Target, a YolD-like family protein from Bacteria: MERPVLSEEQFAEFEFVISSAVSEDMPLFFELYDDGFIREVSGRVVYVDHLRKEFRVKDNRGDTNFVKFADILNVKNAPSG
Starting antibody Fv, heavy and light chains each numbered sequentially: VH: EVQLQQSGAELVKPGASVKLSCTASGFTSTKSTLHWVKQRPEQGLEWIGRIHFDTGNTKYDPKFQGKATITADTSSNSAYLQLSSLTSEDTAVYYCSRRKINDPNEYWGQGTLVTVSA VL: DIQMTQSPSSLSASLGGKVTITCKASQDVNGFLAWYQHKPGKGPRLLIHYASKLLPGIPSRFSGSGSGRDYSFSISNLEPEDIATYYCLQVFKGHTFGGGTKLEIK

In silico complex, binder last:
Amino acid sequence: MERPVLSEEQFAEFEFVISSAVSEDMPLFFELYDDGFIREVSGRVVYVDHLRKEFRVKDNRGDTNFVKFADILNVKNAPSG
Amino acid sequence: EVQLQQSGAELVKPGASVKLSCTASGFTSTKSTLHWVKQRPEQGLEWIGRIHFDTGNTKYDPKFQGKATITADTSSNSAYLQLSSLTSEDTAVYYCSRRKINDPNEYWGQGTLVTVSA
Amino acid sequence: DIQMTQSPSSLSASLGGKVTITCKASQDVNGFLAWYQHKPGKGPRLLIHYASKLLPGIPSRFSGSGSGRDYSFSISNLEPEDIATYYCLQVFKGHTFGGGTKLEIK
Repeated sequence: MERPVLSEEQFAEFEFVISSAVSEDMPLFFELYDDGFIREVSGRVVYVDHLRKEFRVKDNRGDTNFVKFADILNVKNAPSG
Repeated sequence: EVQLQQSGAELVKPGASVKLSCTASGFTSTKSTLHWVKQRPEQGLEWIGRIHFDTGNTKYDPKFQGKATITADTSSNSAYLQLSSLTSEDTAVYYCSRRKINDPNEYWGQGTLVTVSA
Repeated sequence: DIQMTQSPSSLSASLGGKVTITCKASQDVNGFLAWYQHKPGKGPRLLIHYASKLLPGIPSRFSGSGSGRDYSFSISNLEPEDIATYYCLQVFKGHTFGGGTKLEIK
């Protein structure tokens, strides 16, 4: 797949979902662009690096995933069941 | 149309316990979080803790660990704040607030006055 | 534990004027900071989330900015309805209110 170009409005919607999840201590599910493929990451945002424009997402195994702002295709709260 | 109704004022003696309620109407989602907030007379707001309705998971400010217990009953669309071993420091107005996950709208109850008097 | 230091604790300003309130966090809160308005006899009202994002229905004369540990909140074109106590709230790790700022309009 080709890299989609995110509008400022689309990213603002993602920021709202992410900020809400952080404030409510909820895990997130990310779909990321990864070199023509979709990669999935699930976990909690534990840090925001505004200089590198990336989130640090800690999964349930304790591993830290680096999620670049520009790679986010979709984000939602993790399913409860 | 969404309303959070809190239980009535309480007058209690030191050492007792009290259980406050917060019931939502017009709000049907279990994917929501409810918070409790304290305000002593002529003081600022203090966050007590929160509960996730779907899992029952709680988190407390360290100052309220052991003092406050938050529970929820999804069948009655209600949450509760229990305060134990009451002292004069617990005299305050207690607010609940509730929001669906990813909903910008945040709803607040009217507050419940708890007065601890010997 | 994240502590929030809010300044000033009170201020007085004229109608049509502008005021600025600040909050400093004891550690980086990564922009996860909200601003609330609280009037006597009512529950608090969320005005701004994520440091600078206005909630729907909040007038644009309210604004927020900041990053890291340092955040600001401003009200321009002050109106009588703005008489209230204002609080910042960090929501990055747990929740911590600032001490509040009581606004009076002379």
Structures and binding effects alike are computed here; none of them has been measured in a laboratory.

Q: The first candidate makes two substitutions in the starting design, which serves as the baseline: heavy His35Tyr in CDR-H1 and light Phe32Arg in CDR-L1. How does it fare?

A: It is expected to be a much weaker binder, so the baseline stands. In the baseline, heavy His35 hydrogen-bonds to the target's Glu24, while light Phe32 rests against the target's Ser19, Val22 and Val48. With both residues replaced, the model finds no reliable placement for either new side chain. A likely factor is that charged arginine suits the apolar surface of Val22 and Val48 poorly, but the pair is tested together, so the blame cannot be divided.

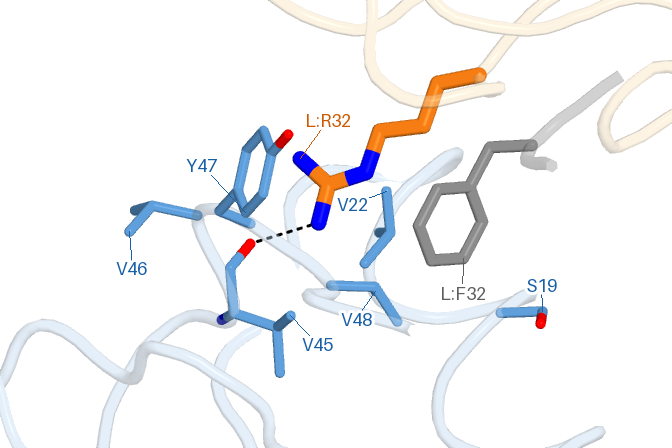
Light Phe32Arg, with the old side chain in gray, the new one in orange and the target's Ser19, Val22, Val45, Val46, Tyr47 and Val48 in blue. Only one of the repeated predictions is pictured each time, with dashes for its possible hydrogen bonds; only those that persist from model to model count as bonds in the text.

Q: The next candidate changes the light chain twice: Tyr50Asn in CDR-L2 and Val91Ile in CDR-L3. What is the effect on the baseline?

A: The pair is predicted to be harmless, and with no gain the baseline is kept. Light Tyr50 sits against the target's Ser19; asparagine there only grazes Glu15 and Ser19. Light Ile91 keeps valine's contact with the target's Ser23, perhaps because both are apolar side chains of similar size. Elsewhere, heavy Lys59 gains a salt bridge with the target's Asp25 and light His95 a hydrogen bond to Ser23, which may offset the thinner contact at position 50.

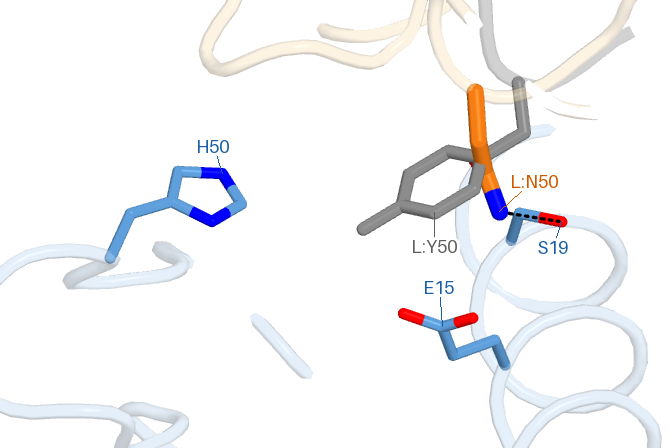
Light Tyr50Asn beside the target's Glu15, Ser19 and His50.

Q: Now heavy Arg99Leu, in CDR-H3, is combined with light His49Tyr, a framework position next to CDR-L2. Does the candidate move up or down?

A: Neither: it ranks level with the baseline, which is unchanged. Heavy Arg99 makes only marginal contact with the target's Ser20, Ser23 and Glu24, and leucine keeps just a trace of it, at Ser23. Light Tyr49 still lies against the target's Phe16, as histidine does, plausibly because both side chains are aromatic. Around them, contacts trade places. Heavy Asn102 picks up Phe16, including a hydrogen bond to its backbone, and heavy Ile101 shifts from Asn77 to Ser23, while heavy His35 loses its hydrogen bond to Glu24 and light Tyr50 its contact with Ser19.

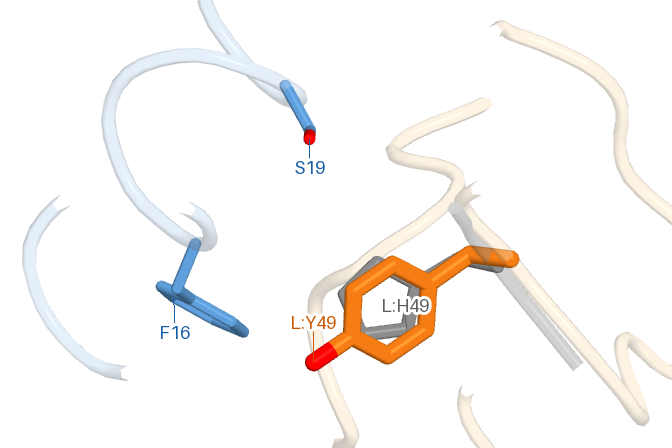
Light His49Tyr beside the target's Phe16 and Ser19.

Q: A single substitution follows, heavy Ile101Thr in CDR-H3. What does it do to the baseline?

A: Predicted affinity is essentially unchanged, and isoleucine stays. Both side chains rest against the target's Asn77, so the main contact survives. The model also adds a hydrogen bond from heavy Thr33 to the target's Glu24 and a salt bridge from heavy Lys59 to Asp25, yet these bring no predicted gain. Because the substitution is tested alone, it suggests that this position tolerates a smaller, more polar side chain.

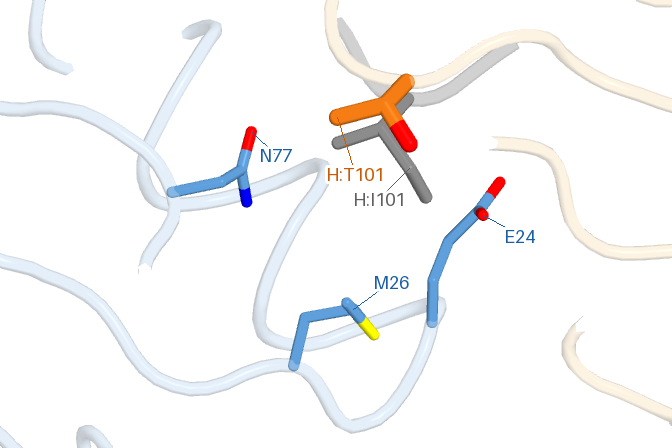
Heavy Ile101Thr beside the target's Glu24, Met26 and Asn77.

Q: Two CDR-L1 residues change together in the light chain: Asn30Ile and Phe32Lys. Is this helpful or harmful?

A: It is predicted to be very harmful, and the baseline holds. Light Asn30 touches the target's Tyr47 and Val48 and hydrogen-bonds to the backbone of Val48; light Phe32 covers Ser19, Val22 and Val48. Neither replacement is placed with any confidence. Isoleucine cannot offer asparagine's side-chain hydrogen bond, which may contribute, though the lysine beside it leaves the share of each unknown.

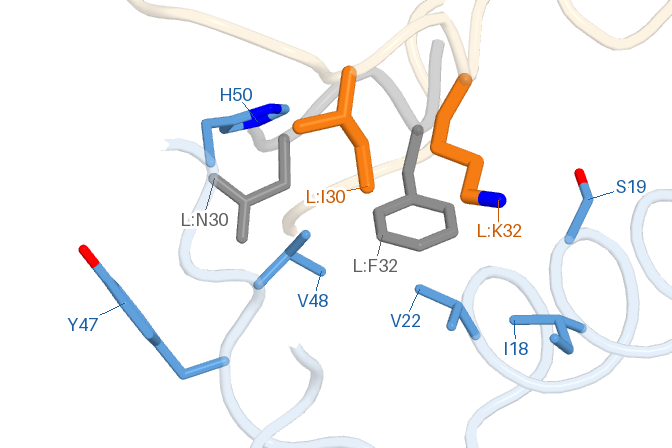
Light Asn30Ile and light Phe32Lys beside the target's Ile18, Ser19, Val22, Tyr47, Val48 and His50.

Q: Three substitutions come next: heavy His35Phe in CDR-H1, light Asn30Thr in CDR-L1 and light Tyr50Trp in CDR-L2. Where does this candidate rank?

A: It ranks far lower than the baseline, which therefore stays. At stake are heavy His35's hydrogen bond to the target's Glu24, light Asn30's contacts with Tyr47 and Val48, and light Tyr50's contact with Ser19. The model places none of the three new side chains reliably. Phenylalanine has no polar group with which to replace histidine's hydrogen bond, one plausible part of the loss, but the three effects cannot be separated.

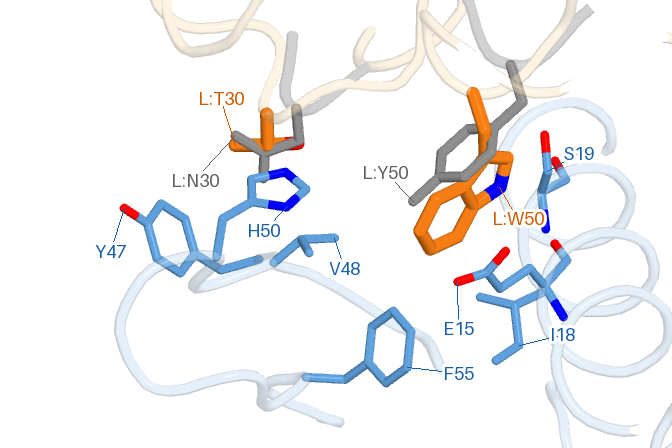
Light Asn30Thr and light Tyr50Trp beside the target's Glu15, Ile18, Ser19, Tyr47, Val48, His50 and Phe55.

Q: Suppose heavy Asn102Ser in CDR-H3 joins light Asn30Gln in CDR-L1 and light Tyr50Val in CDR-L2. What happens to the baseline's predicted affinity?

A: It is lower, plainly though not drastically, and none of the three is adopted. Heavy Asn102 contacts the target's Val17 and hydrogen-bonds to Asn77; serine merely brushes Phe16, perhaps because it is shorter. Light Gln30 keeps the hydrogen bond to the backbone of Val48 and the contact with Tyr47, but no longer lies against Val48. Light Val50 has only faint contact with Glu15 and Ser19. Light Lys53 gains a contact with Glu15, without rescuing the candidate.

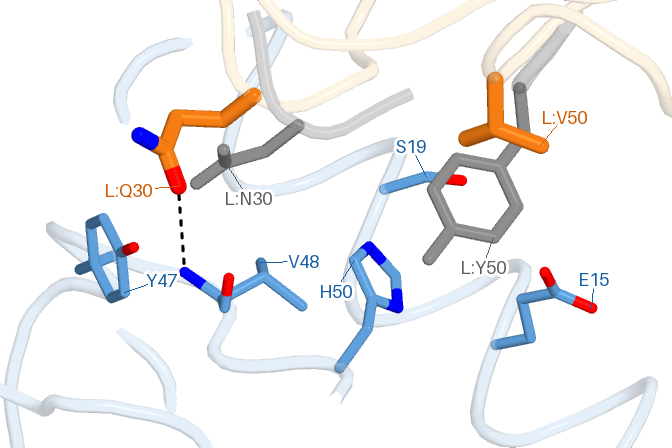
Light Asn30Gln and light Tyr50Val beside the target's Glu15, Ser19, Tyr47, Val48 and His50.

Q: Light Gly31Leu, in CDR-L1, is tried alone. What does a side chain add where glycine has none?

A: The substitution is predicted to be helpful, and light Leu31 becomes part of the baseline. Glycine has no lasting contact with the target, whereas leucine settles against the target's His50. The added apolar bulk probably covers surface that glycine leaves open. With nothing else changed, the predicted gain belongs to this substitution.

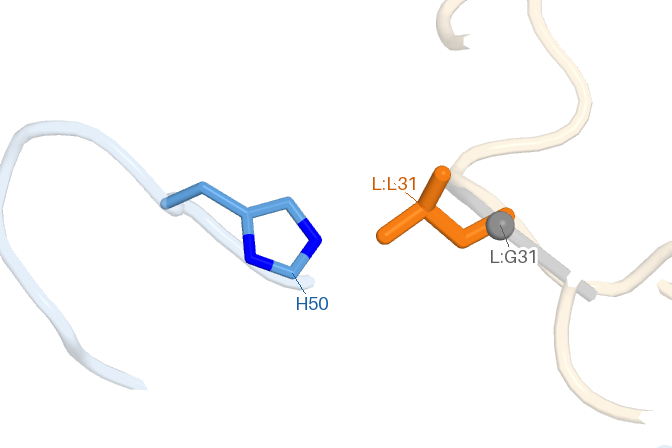
Light Gly31Leu beside the target's His50.

Q: On the baseline carrying light Leu31, a candidate combines heavy Thr33Asp in CDR-H1, heavy Asn102Leu in CDR-H3 and light Leu31Tyr in CDR-L1. Stronger or weaker?

A: It is expected to be a far weaker binder, so the baseline keeps threonine, asparagine and leucine. Heavy Thr33 lies against the target's Glu24, light Leu31 against His50, and heavy Asn102 has light contact with Phe16, Val17 and Asn77 in this baseline. All three replacements lack a trustworthy position. Aspartate would bring a negative charge towards negatively charged Glu24, a probable liability, but the other two changes may matter as much.

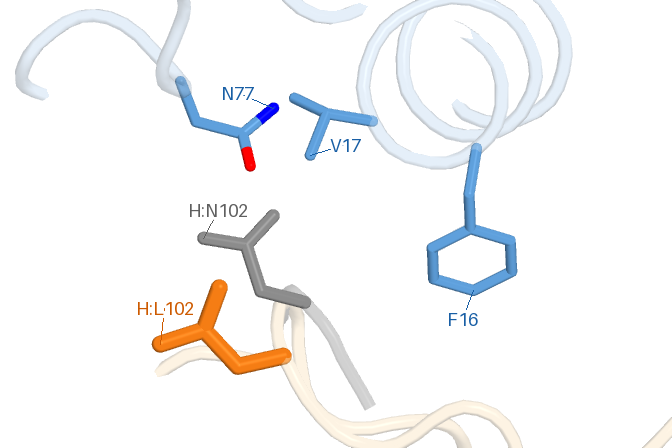
Heavy Asn102Leu, laid onto the earlier design's pose, beside the target's Phe16, Val17 and Asn77.

Q: Two more light-chain substitutions fall in CDR-L1: Asp28Asn and Phe32His. How does the candidate compare with the baseline?

A: It ranks much lower, and both original residues remain. Light Asp28 has only slight contact with the target's Tyr47, while light Phe32 makes the broad contact with Ser19, Val22 and Val48. Neither new residue is placed confidently. Histidine keeps an aromatic ring but is more polar than phenylalanine, which may suit the two valines less well; the part played by Asp28Asn stays open.

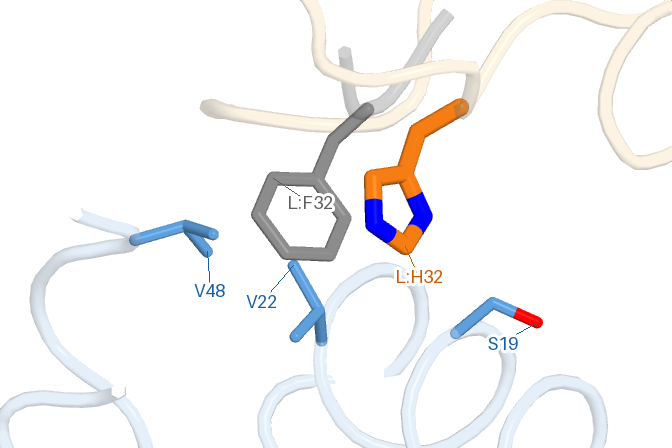
Light Phe32His beside the target's Ser19, Val22 and Val48.

Q: Heavy Asp103Glu and light Val91Ala alter one residue in each of CDR-H3 and CDR-L3. Do they matter?

A: Together they look harmless, leaving the baseline as it is. Heavy Glu103 skims the target's Phe16 much as aspartate does, and retains the same charge. Light Ala91 still sits against Ser23, so the smaller side chain appears sufficient there. Heavy Arg99 now forms a salt bridge with the target's Glu24, but no predicted benefit accompanies it.

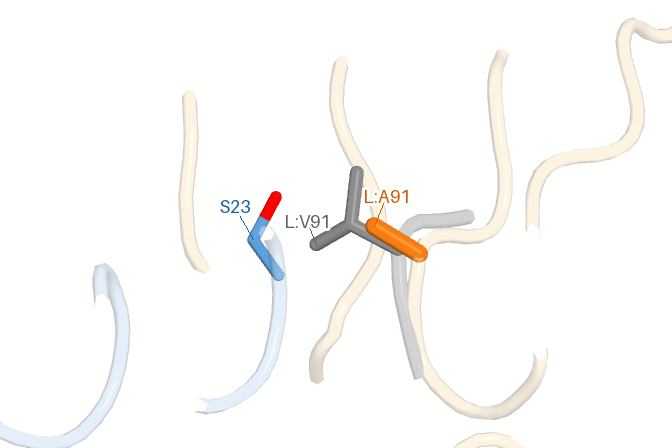
Light Val91Ala beside the target's Ser23.

Q: Two CDR-H3 residues change at once: heavy Ile101Val and heavy Pro104Lys. Does the baseline survive?

A: No: predicted affinity is higher, and both substitutions enter the baseline. Heavy Val101 keeps isoleucine's contact with the target's Asn77, and heavy Lys104 still lies against Phe16, as proline does. The new feature is a salt bridge between heavy Arg99 and the target's Glu24. That pairing of opposite charges may help, although it also appears in the preceding candidate without a gain, so the contacts do not fully explain the result. Nor can the credit be split between the two.

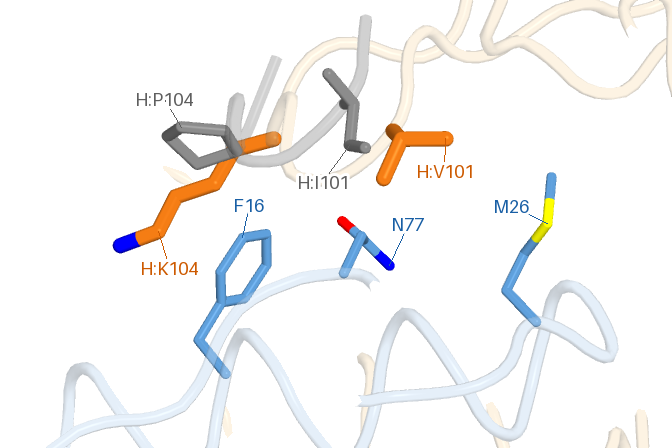
Heavy Ile101Val and heavy Pro104Lys beside the target's Phe16, Met26 and Asn77.

Q: What follows if heavy Arg50Gly in CDR-H2 is paired with light Asp28Ser in CDR-L1?

A: A large predicted loss follows, and the baseline is retained. Heavy Arg50 forms a salt bridge with the target's Asp25; glycine has no side chain to form one and makes no lasting contact. Light Ser28 also loses the slight touch that aspartate has with Tyr47. Heavy Thr33 gains a hydrogen bond to Glu24, which does not compensate. The missing salt bridge is the more obvious suspect, but the pair does not prove it.

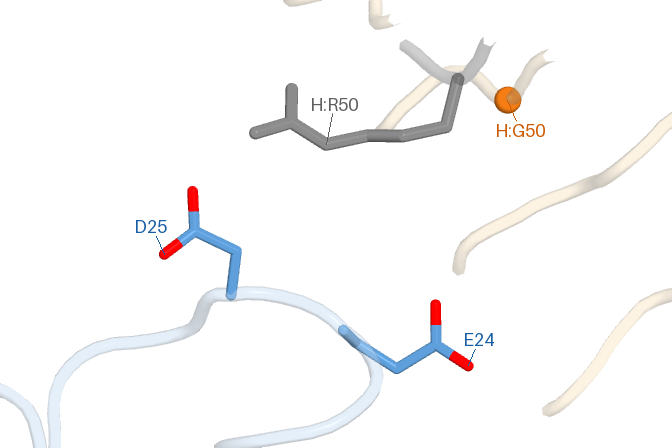
Heavy Arg50Gly beside the target's Glu24 and Asp25.

Q: Consider heavy Asn102Leu in CDR-H3 with light Phe32Met in CDR-L1 and light Lys53Asp in CDR-L2. Is an apolar replacement enough at light position 32?

A: Not in this company: the candidate is expected to bind far more weakly, and the baseline stands. Light Met32 reaches only the target's Val22, losing Ser19 and Val48. Heavy Leu102 keeps Val17 but gives up the hydrogen bond to Asn77. Light Lys53 has a salt bridge with Glu15, which aspartate turns into two like charges close together, probably an unfavorable change. Light Tyr50 gains contact with His50, but the overall prediction remains poor, with no single culprit isolated.

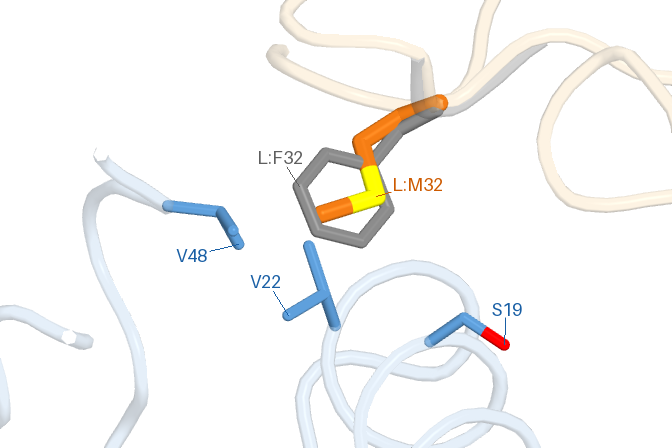
Light Phe32Met beside the target's Ser19, Val22 and Val48.

Q: Heavy Lys31Arg in CDR-H1 and heavy Arg99Phe in CDR-H3 form the next pair. What is the verdict?

A: The change is predicted to be neutral, so the baseline does not move. Heavy Lys31 hydrogen-bonds to the target's Ser80; arginine instead hydrogen-bonds to the backbone of Asn77. Heavy Phe99 gives up the salt bridge with Glu24 and lies against Phe16, a contact that two aromatic rings can plausibly support. Heavy His52 and Thr55 gain contacts with Ser80, while heavy Val101 loses Asn77. Gains and losses seem to balance.

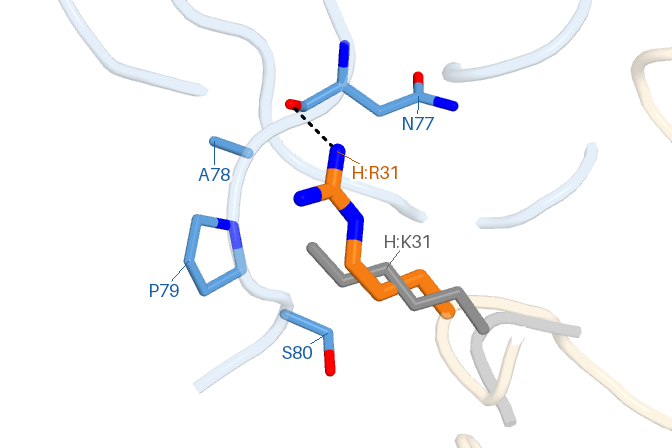
Heavy Lys31Arg beside the target's Asn77, Ala78, Pro79 and Ser80.

Q: Heavy Asp103Ser and heavy Asn105Val, both in CDR-H3, are joined by light Val29Ile in CDR-L1. Can residues with so little target contact shift the ranking?

A: They can: the candidate ranks higher, and all three substitutions are carried into the baseline. Heavy Ser103 skims the target's Phe16 just as aspartate does, and neither heavy position 105 nor light position 29 has a steady target contact before or after. The one recorded gain is a hydrogen bond from light Asp28 to the target's Tyr47. The direct contacts leave most of the improvement unexplained, and the three cannot be ranked against one another.

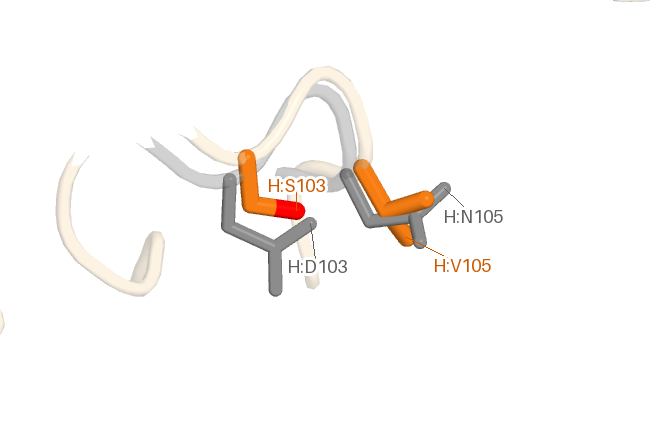
Heavy Asp103Ser and heavy Asn105Val, with no target residue close enough to be drawn.

The best design overall is this latest baseline, which carries light Gly31Leu and Val29Ile with heavy Ile101Val, Pro104Lys, Asp103Ser and Asn105Val, and is predicted to bind far better than the starting antibody: VH: EVQLQQSGAELVKPGASVKLSCTASGFTSTKSTLHWVKQRPEQGLEWIGRIHFDTGNTKYDPKFQGKATITADTSSNSAYLQLSSLTSEDTAVYYCSRRKVNSKVEYWGQGTLVTVSA VL: DIQMTQSPSSLSASLGGKVTITCKASQDINLFLAWYQHKPGKGPRLLIHYASKLLPGIPSRFSGSGSGRDYSFSISNLEPEDIATYYCLQVFKGHTFGGGTKLEIK

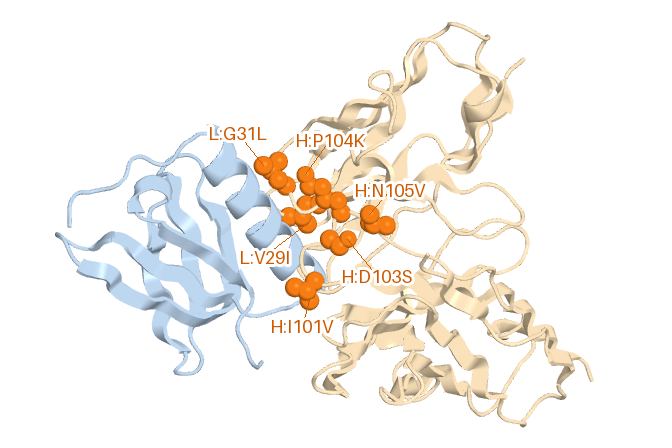
The whole final complex, with the target in pale blue, the binder in pale orange and the side chains that differ from the start as orange spheres.

Q: What does this target want from a binder?

A: The predictions favor an apolar aromatic residue at light position 32, against Ser19, Val22 and Val48: arginine, lysine, histidine and methionine all appear in much weaker candidates, though never alone. They favor apolar bulk at light position 31, where leucine meets His50; this is the clearest lesson, since it is tested singly. Asparagine looks best at light position 30 and heavy position 102, where every candidate with a replacement ranks lower, again always in combination.

Charge matters too. The target's Glu15, Glu24 and Asp25 favor positive partners, such as light Lys53 and heavy Arg50, and added negative charge nearby is best avoided. Keeping heavy His35, with its hydrogen bond to Glu24, also seems prudent. Heavy Arg99 is less critical, because leucine and phenylalanine are tolerated in their pairs.

Some positions are forgiving: heavy 101 accepts threonine alone, and light 91 accepts isoleucine or alanine in neutral pairs. Lysine at heavy position 104 is favored only as part of its pair with Val101. Finally, residues with little or no target contact can still belong to a better design, for reasons the contacts do not reveal.